Student: The target is a DUF3888 domain-containing protein from Bacillales: MSFMTGLQSENPKQTVELWILGVENRSGAVQYALLSPSLQRQTKKQFEKRGWNTGQSSPWVENFRITKVEKISDEKIKFTITYDLRSSYKNFGTGQKEITLGKNPATGKRTWFITKIVTKYKEFEGVTPAETVIK

The starting nanobody, numbered sequentially along its chain, is: QVQLVESGGGLVQAGGSLRLSCAASGSISSDWFFGWYRQAPGKERELVAAIFDSAGRTYYADSVKGRFTISRDNAKNTVYLQMNSLKPEDTAVYYCAANELVSLLGYWGQGTQVTVSS

The predicted pose of the binder on its target:
Amino acid sequence: MSFMTGLQSENPKQTVELWILGVENRSGAVQYALLSPSLQRQTKKQFEKRGWNTGQSSPWVENFRITKVEKISDEKIKFTITYDLRSSYKNFGTGQKEITLGKNPATGKRTWFITKIVTKYKEFEGVTPAETVIK
Amino acid sequence: QVQLVESGGGLVQAGGSLRLSCAASGSISSDWFFGWYRQAPGKERELVAAIFDSAGRTYYADSVKGRFTISRDNAKNTVYLQMNSLKPEDTAVYYCAANELVSLLGYWGQGTQVTVSS
């Protein structure tokens, strides 16, 4: 069994929480493991270029909170998360991401994967390969 | 090369406790993700608890928070799962897993059966 398929959960909140832990620990491998097959194919080279390590020395993100959960359908759910954007001596404010999850019932699998991550831009925020930035 | 060997599973009455051990062999550093997963019959494997030694963070699934504790003894290259207040729904094969945080390669143990009778 591939380690990658073991990280996706039948509980969609757990899939999001593991993605957050991947970001907090700068692990591109954990983040990538939680993505849909399509998003994995689109981002693999970018993760490879970073050596499967994500993040930046400053500013960084911390203190993630799930602030909204929206069930769109039996196969689609969207989480809104907020977090602090910080440096050693300054708080850059609260950032926000929307993480959309899906599952593929045609495969018989009941686990949720990430199909989209939309990040509301904050000045100097670093983002990971799977994120789409908006203003 | 890394090998993971679980032990400590067994049969226990509801409300009881078990402690699982996962001994790692080979080149293991403090920067590894360790997780305990479980798989009940007819279900997908799910993460129960994890420990990120480089950041000292732990994670627990909602269904086990307050009852299970993950810990690591780096001197012995061993990860533990202390399971208290066990319920019949905790019945599963429990797997230890490890992954280097900057690699796609991960390792799984063979699993240990935990059975909780009502």
């Amino acid at each position: 069994m591939s380690f990658m398929t073991g990280l996706q959960s039948e509980n969609p909140k757990q899939t999001v929480e593991l993605w957050i832990l991947g970001v907090e620990n700068r692990s591109g491998a954990v983040q990538y493991a939680l993505l849909s097959p399509s998003l994995q194919r689109q981002t693999k080279k970018q993760f490879e270029k970073r050596g499967w390590n994500t993040g930046q020395s400053s500013p960084w993100v911390e203190n993630f909170r799930i602030t909204k959960v929206e069930k769109i359908s039996d196969e689609k759910i969207k989480f809104t998360i907020t977090y602090d954007l910080r440096s050693s001596y300054k708080n850059f404010g609260t950032g926000q991401k929307e993480i959309t999850l899906g599952k593929n019932p045609a495969t018989g699998k009941r686990t949720w994967f990430i199909t989209k991550i939309v990040t509301k831009y904050k000045e100097f925020e670093g983002v990971t390969p799977a994120e789409t930035v908006i203003k | 090369q890394v090998q993971l060997v679980e032990s400590g599973g067994g049969l226990v009455q509801a409300g009881g406790s078990l402690r699982l051990s996962c001994a790692a062999s080979g080149s293991i550093s403090s920067d590894w993700f360790f997780g305990w997963y479980r798989q009940a019959p007819g279900k997908e494997r799910e993460l129960v608890a994890a420990i990120f030694d480089s950041a000292g963070r732990t994670y627990y699934a909602d269904s086990v928070k307050g009852r299970f504790t993950i810990s690591r003894d780096n001197a012995k290259n061993t990860v533990y799962l202390q399971m208290n207040s066990l319920k019949p729904e905790d019945t599963a094969v429990y797997y230890c897993a490890a992954n280097e945080l900057v690699s796609l390669l991960g390792y799984w143990g063979q699993g240990t059966q935990v059975t909780v009778s009502s």

Tutor: All structures and binding effects here are computed, and none is measured.

Student: What happens with the binder swaps A98L and S103P?

Tutor: Together they are predicted to be neutral, so the starting design remains the current lead. These CDR3 positions only graze target F3 and A29 beforehand, and neither holds a lasting contact afterward. The binder shifts, trading some contacts for others.

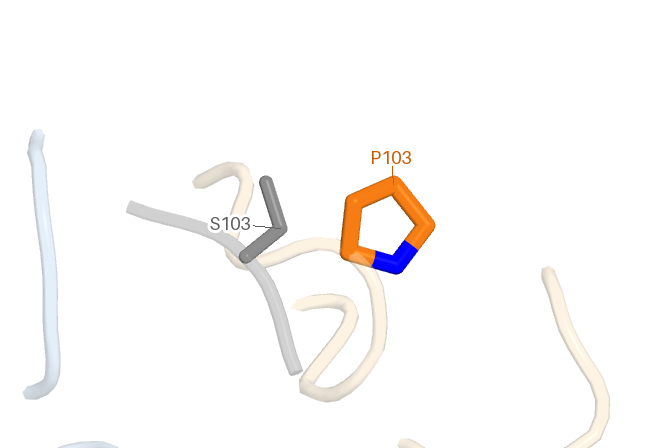
S103P, with the old binder overlaid on the new pose: old side chains are gray, new ones orange and target residues blue, though none is near enough to appear here. Here and below, any dashes link polar atoms that lie close in one sampled model; the discussion ignores those that don't recur across predictions.

Student: What about F52N in CDR2?

Tutor: That variant is predicted to bind worse. Binder F52 rests against target L21 and N25. Asparagine adds a hydrogen bond to N25 but loses L21, suggesting that the bond cannot make up for the ring's nonpolar surface.

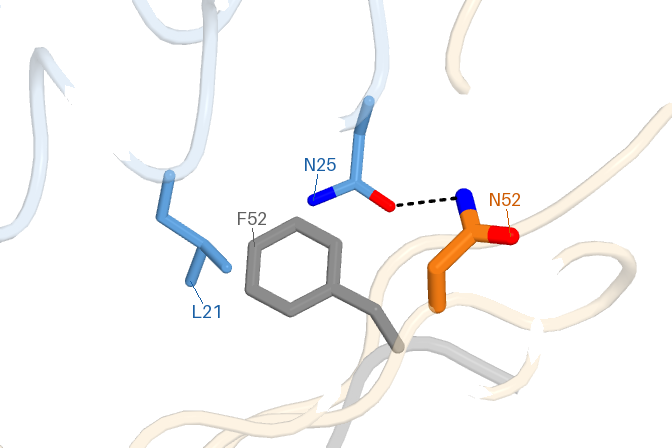
F52N beside target L21 and N25.

Student: And G106S in CDR3?

Tutor: It is computed to be favorable and joins the current lead. Glycine hardly reaches target F3, whereas serine sits against it, although binder A97 and W108 lose their contacts with F3. A small side chain may fill this spot better than none.

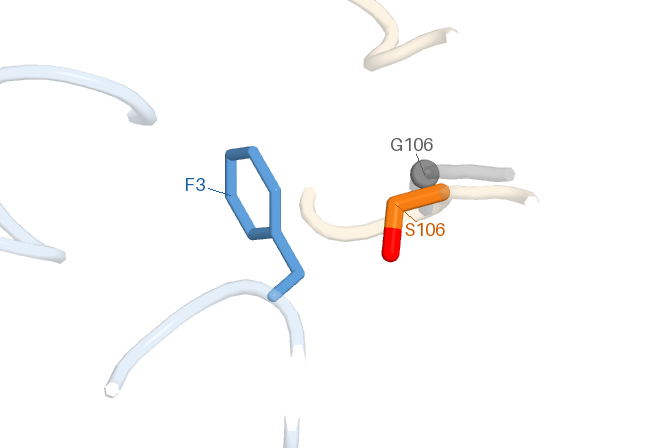
G106S beside target F3.

Student: How does F52T fare?

Tutor: The calculation strongly disfavors it. Threonine still touches target L21 and N25 and hydrogen bonds to N25, but binder Y59 loses L21 and binder V102 loses target N53. A short, branched side chain probably supports the surrounding interface less well than a broad ring.

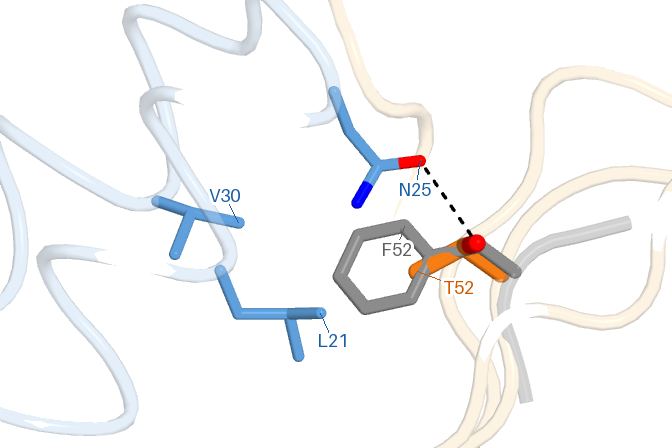
F52T with target L21, N25 and V30.

Student: What does E100D do?

Tutor: It is predicted to be beneficial and is carried forward with G106S. This CDR3 side chain shortens but keeps its charge, brushing target F3 instead of A29. Elsewhere, binder E44 gains a hydrogen bond to the backbone of target R110, binder F52 reaches target V30, and binder L101 moves from target S27 to A29. Any benefit therefore seems indirect.

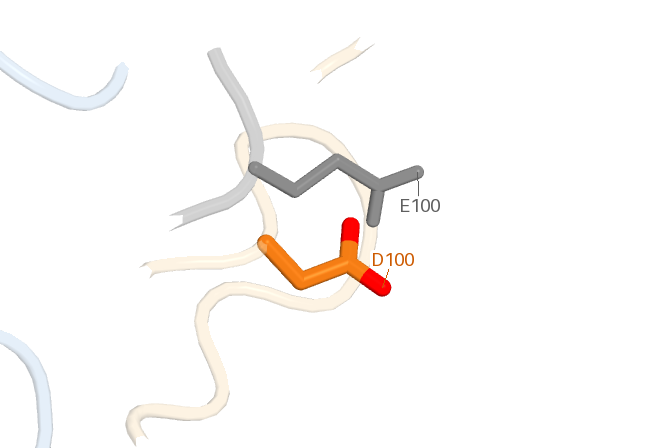
E100D, with no target residue near enough to draw.

Student: What about F52L together with L101V?

Tutor: That variant is a much poorer predicted binder. Leucine at binder position 52 keeps target L21 and N25 but gives up S27 and V30, while valine at 101 still meets target A29. Binder E44 also loses its bond to target R110. The missing ring is a plausible cause, though the swaps are not separated.

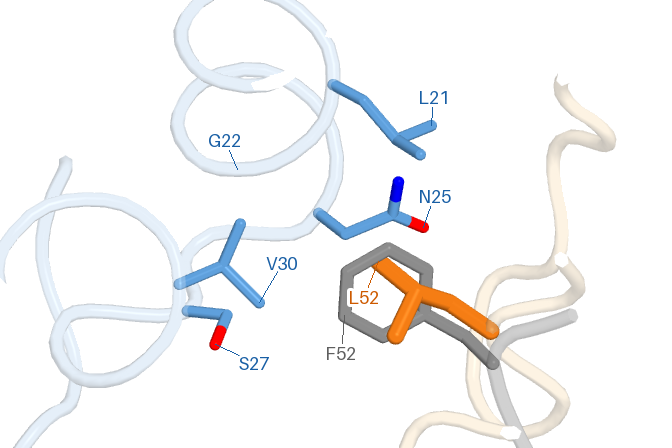
F52L among target L21, G22, N25, S27 and V30.

Student: And L101V with D31N?

Tutor: The pair is computed to be unfavorable. Binder position 31, in CDR1, has no lasting contact either way, and position 101 stays against target A29. Binder R57 gains a salt bridge to target E24, but hydrogen bonds to target N25 and R110 disappear. The contacts at the swapped positions do not explain the result.

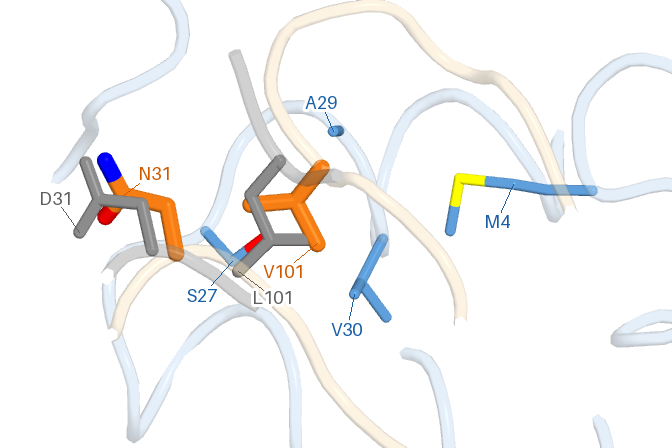
L101V and D31N, with target M4, S27, A29 and V30.

Student: What comes of S106T?

Tutor: It is predicted to be neutral, and serine stays. In the current lead, binder S106 hydrogen bonds to the backbone of target M4. Threonine instead makes a backbone-to-backbone bond with target S2, apparently an even exchange.

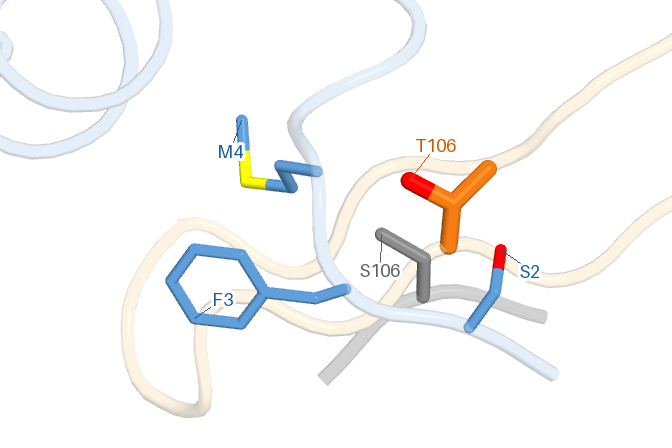
S106T near target S2, F3 and M4.

Student: How about Y59E in CDR2?

Tutor: It is predicted to be strongly deleterious. Binder Y59 hydrogen bonds to target Q14 and E17 and lies against L18 and L21 as well. The variant cannot be placed reliably on the target, so its contacts are unknown. Glutamate would remove the ring and bring negative charge near target E17, and either could hurt.

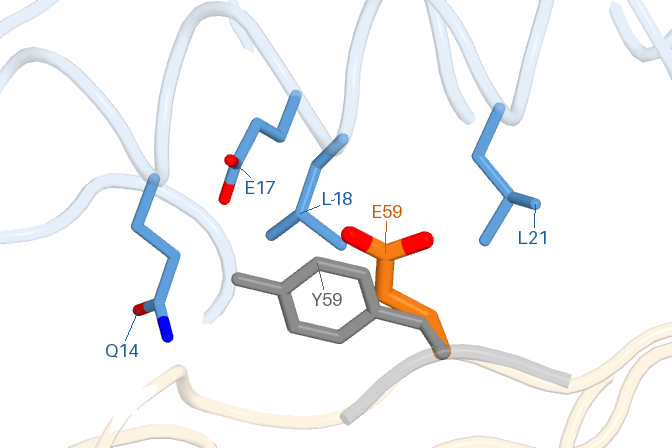
Y59E overlaid on the earlier design's pose, with target Q14, E17, L18 and L21.

Student: What do A55T and L101D do together?

Tutor: This variant is predicted to bind worse. In CDR2, threonine turns a faint contact with target N25 into a hydrogen bond, while aspartate keeps target A29 and bonds to S27. However, binder R57 and S106 lose their bonds to target N25 and M4, respectively. Placing a charge beside nonpolar A29 may be costly, but neither swap can be blamed alone.

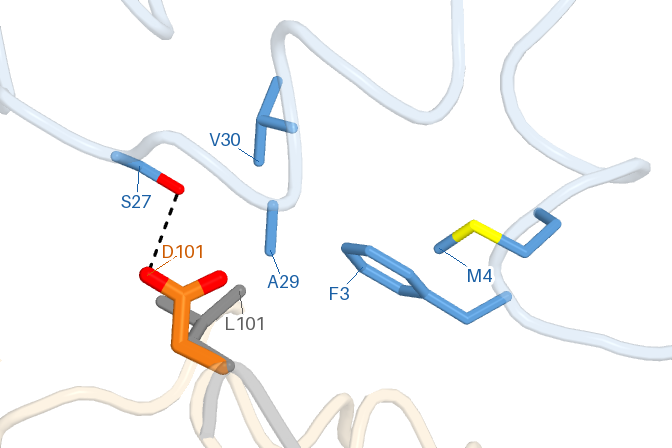
L101D among target F3, M4, S27, A29 and V30.

Student: And F52H with R57Y?

Tutor: They are computed to be highly unfavorable. Histidine hydrogen bonds to target N25 but loses L21, S27 and V30. Tyrosine lies against target L21, E24 and N25 without arginine's hydrogen bond to N25. The effects are entangled, but they fit the idea that binder position 52 needs a large nonpolar ring.

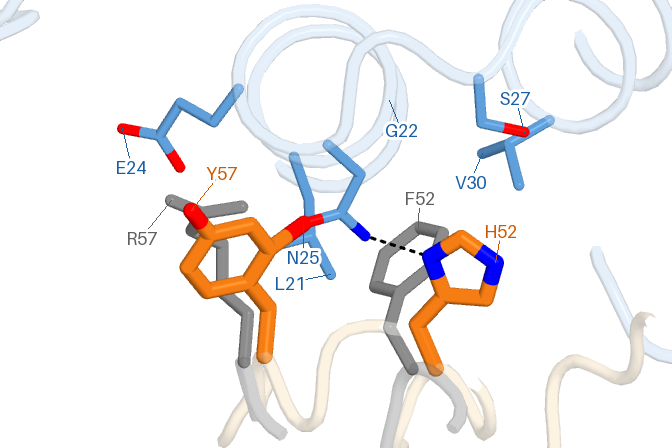
F52H and R57Y with target L21, G22, E24, N25, S27 and V30.

Student: What about L101W?

Tutor: It makes a far poorer predicted binder. Binder L101 sits against target A29, and with tryptophan no dependable arrangement of the complex emerges. The bulky ring may not fit, though there are no contacts to confirm that.

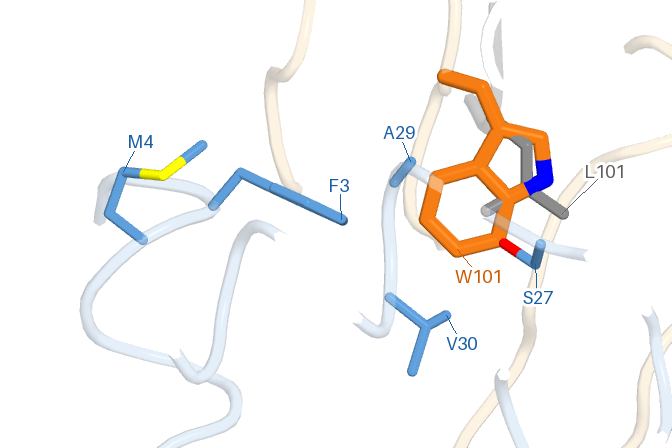
L101W with target F3, M4, S27, A29 and V30.

Student: How does L105M in CDR3 fare?

Tutor: The calculation neither favors nor disfavors it, so leucine stays. Methionine reaches target S2, where leucine has no stable partner. Binder S106 also exchanges its hydrogen bond to target M4 for one to S2. An added contact need not bring a net gain.

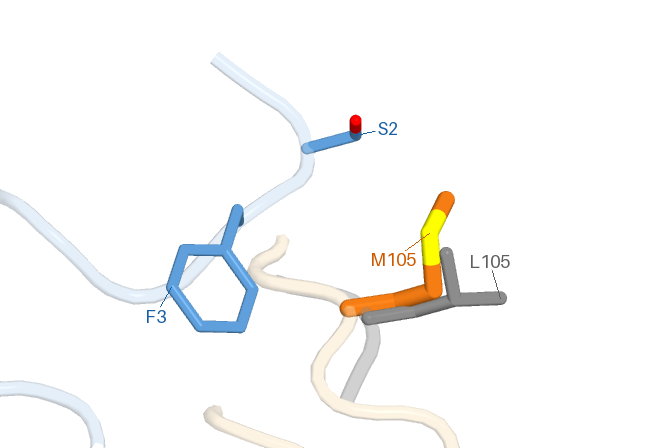
L105M beside target S2 and F3.

Student: What happens with A55S and N99D?

Tutor: The variant is predicted to bind better and becomes the current lead. Serine hydrogen bonds to target N25, which alanine only grazes, and aspartate in CDR3 keeps asparagine's contact with target M4. Binder L104 now nestles against M4 and bonds to it backbone to backbone, while binder R57 and S106 lose their bonds to N25 and M4. CDR3 may be better seated, but the credit belongs to the pair.

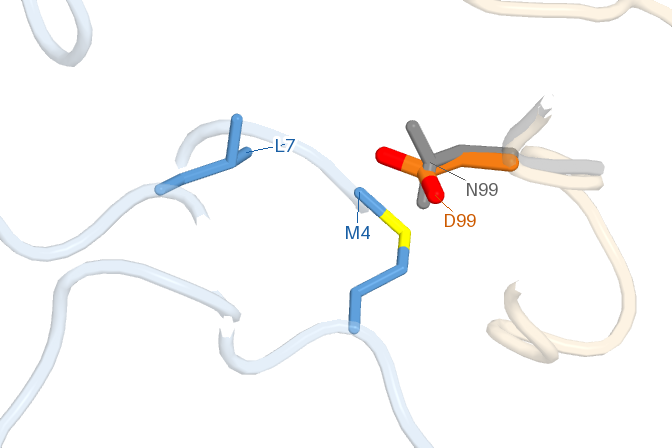
N99D near target M4 and L7.

Student: And L104Y?

Tutor: It is predicted to be deleterious. Binder L104, in CDR3, sits among target F3, M4, A29, Y32 and W52. Tyrosine adds a hydrogen bond to W52 but keeps only that residue and A29, losing the backbone bond to M4. This largely nonpolar pocket seems to suit leucine's shape better.

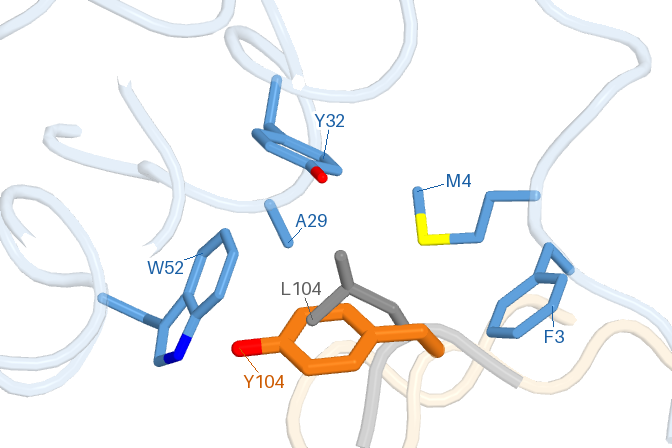
L104Y among target F3, M4, A29, Y32 and W52.

Student: Which design is best overall?

Tutor: The one carrying A55S, N99D, E100D and G106S. It is predicted to bind far better than the start, with a confidently modelled interface. Its sequence is: QVQLVESGGGLVQAGGSLRLSCAASGSISSDWFFGWYRQAPGKERELVAAIFDSSGRTYYADSVKGRFTISRDNAKNTVYLQMNSLKPEDTAVYYCAADDLVSLLSYWGQGTQVTVSS

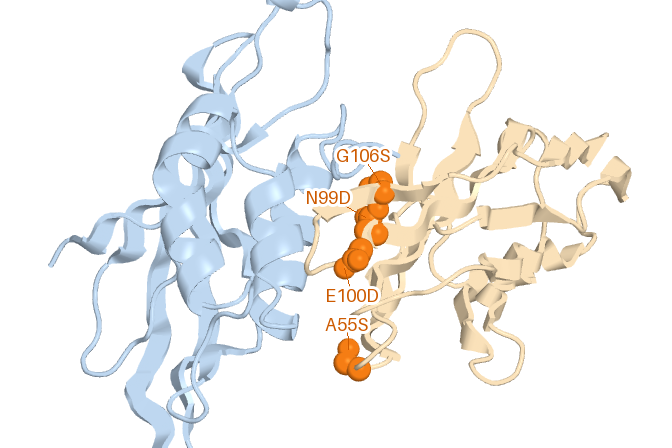
The final complex, with the target pale blue, the binder pale orange and the side chains that differ from the start as orange spheres.

Student: So what does this target want from a binder?

Tutor: The predictions favor aromatic CDR2 side chains against the target's helical surface: binder F52 across target L21, N25, S27 and V30, and binder Y59 covering target L18 and L21 while bonding to Q14 and E17. In CDR3 they favor leucine at 101 beside target A29, and at 104 in the pocket around target M4, Y32 and W52. They also favor a small hydroxyl-bearing residue at binder position 106, aspartate at 100, and S55 together with D99. Framework E44 and D62 form salt bridges with target R110 and K13, though no swap tests them.

The calculations disfavor smaller or more polar replacements for binder F52, glutamate at 59, and bulky rings at 101 or 104. Above all, they disfavor giving up well-fitted nonpolar contact for the sake of a new hydrogen bond.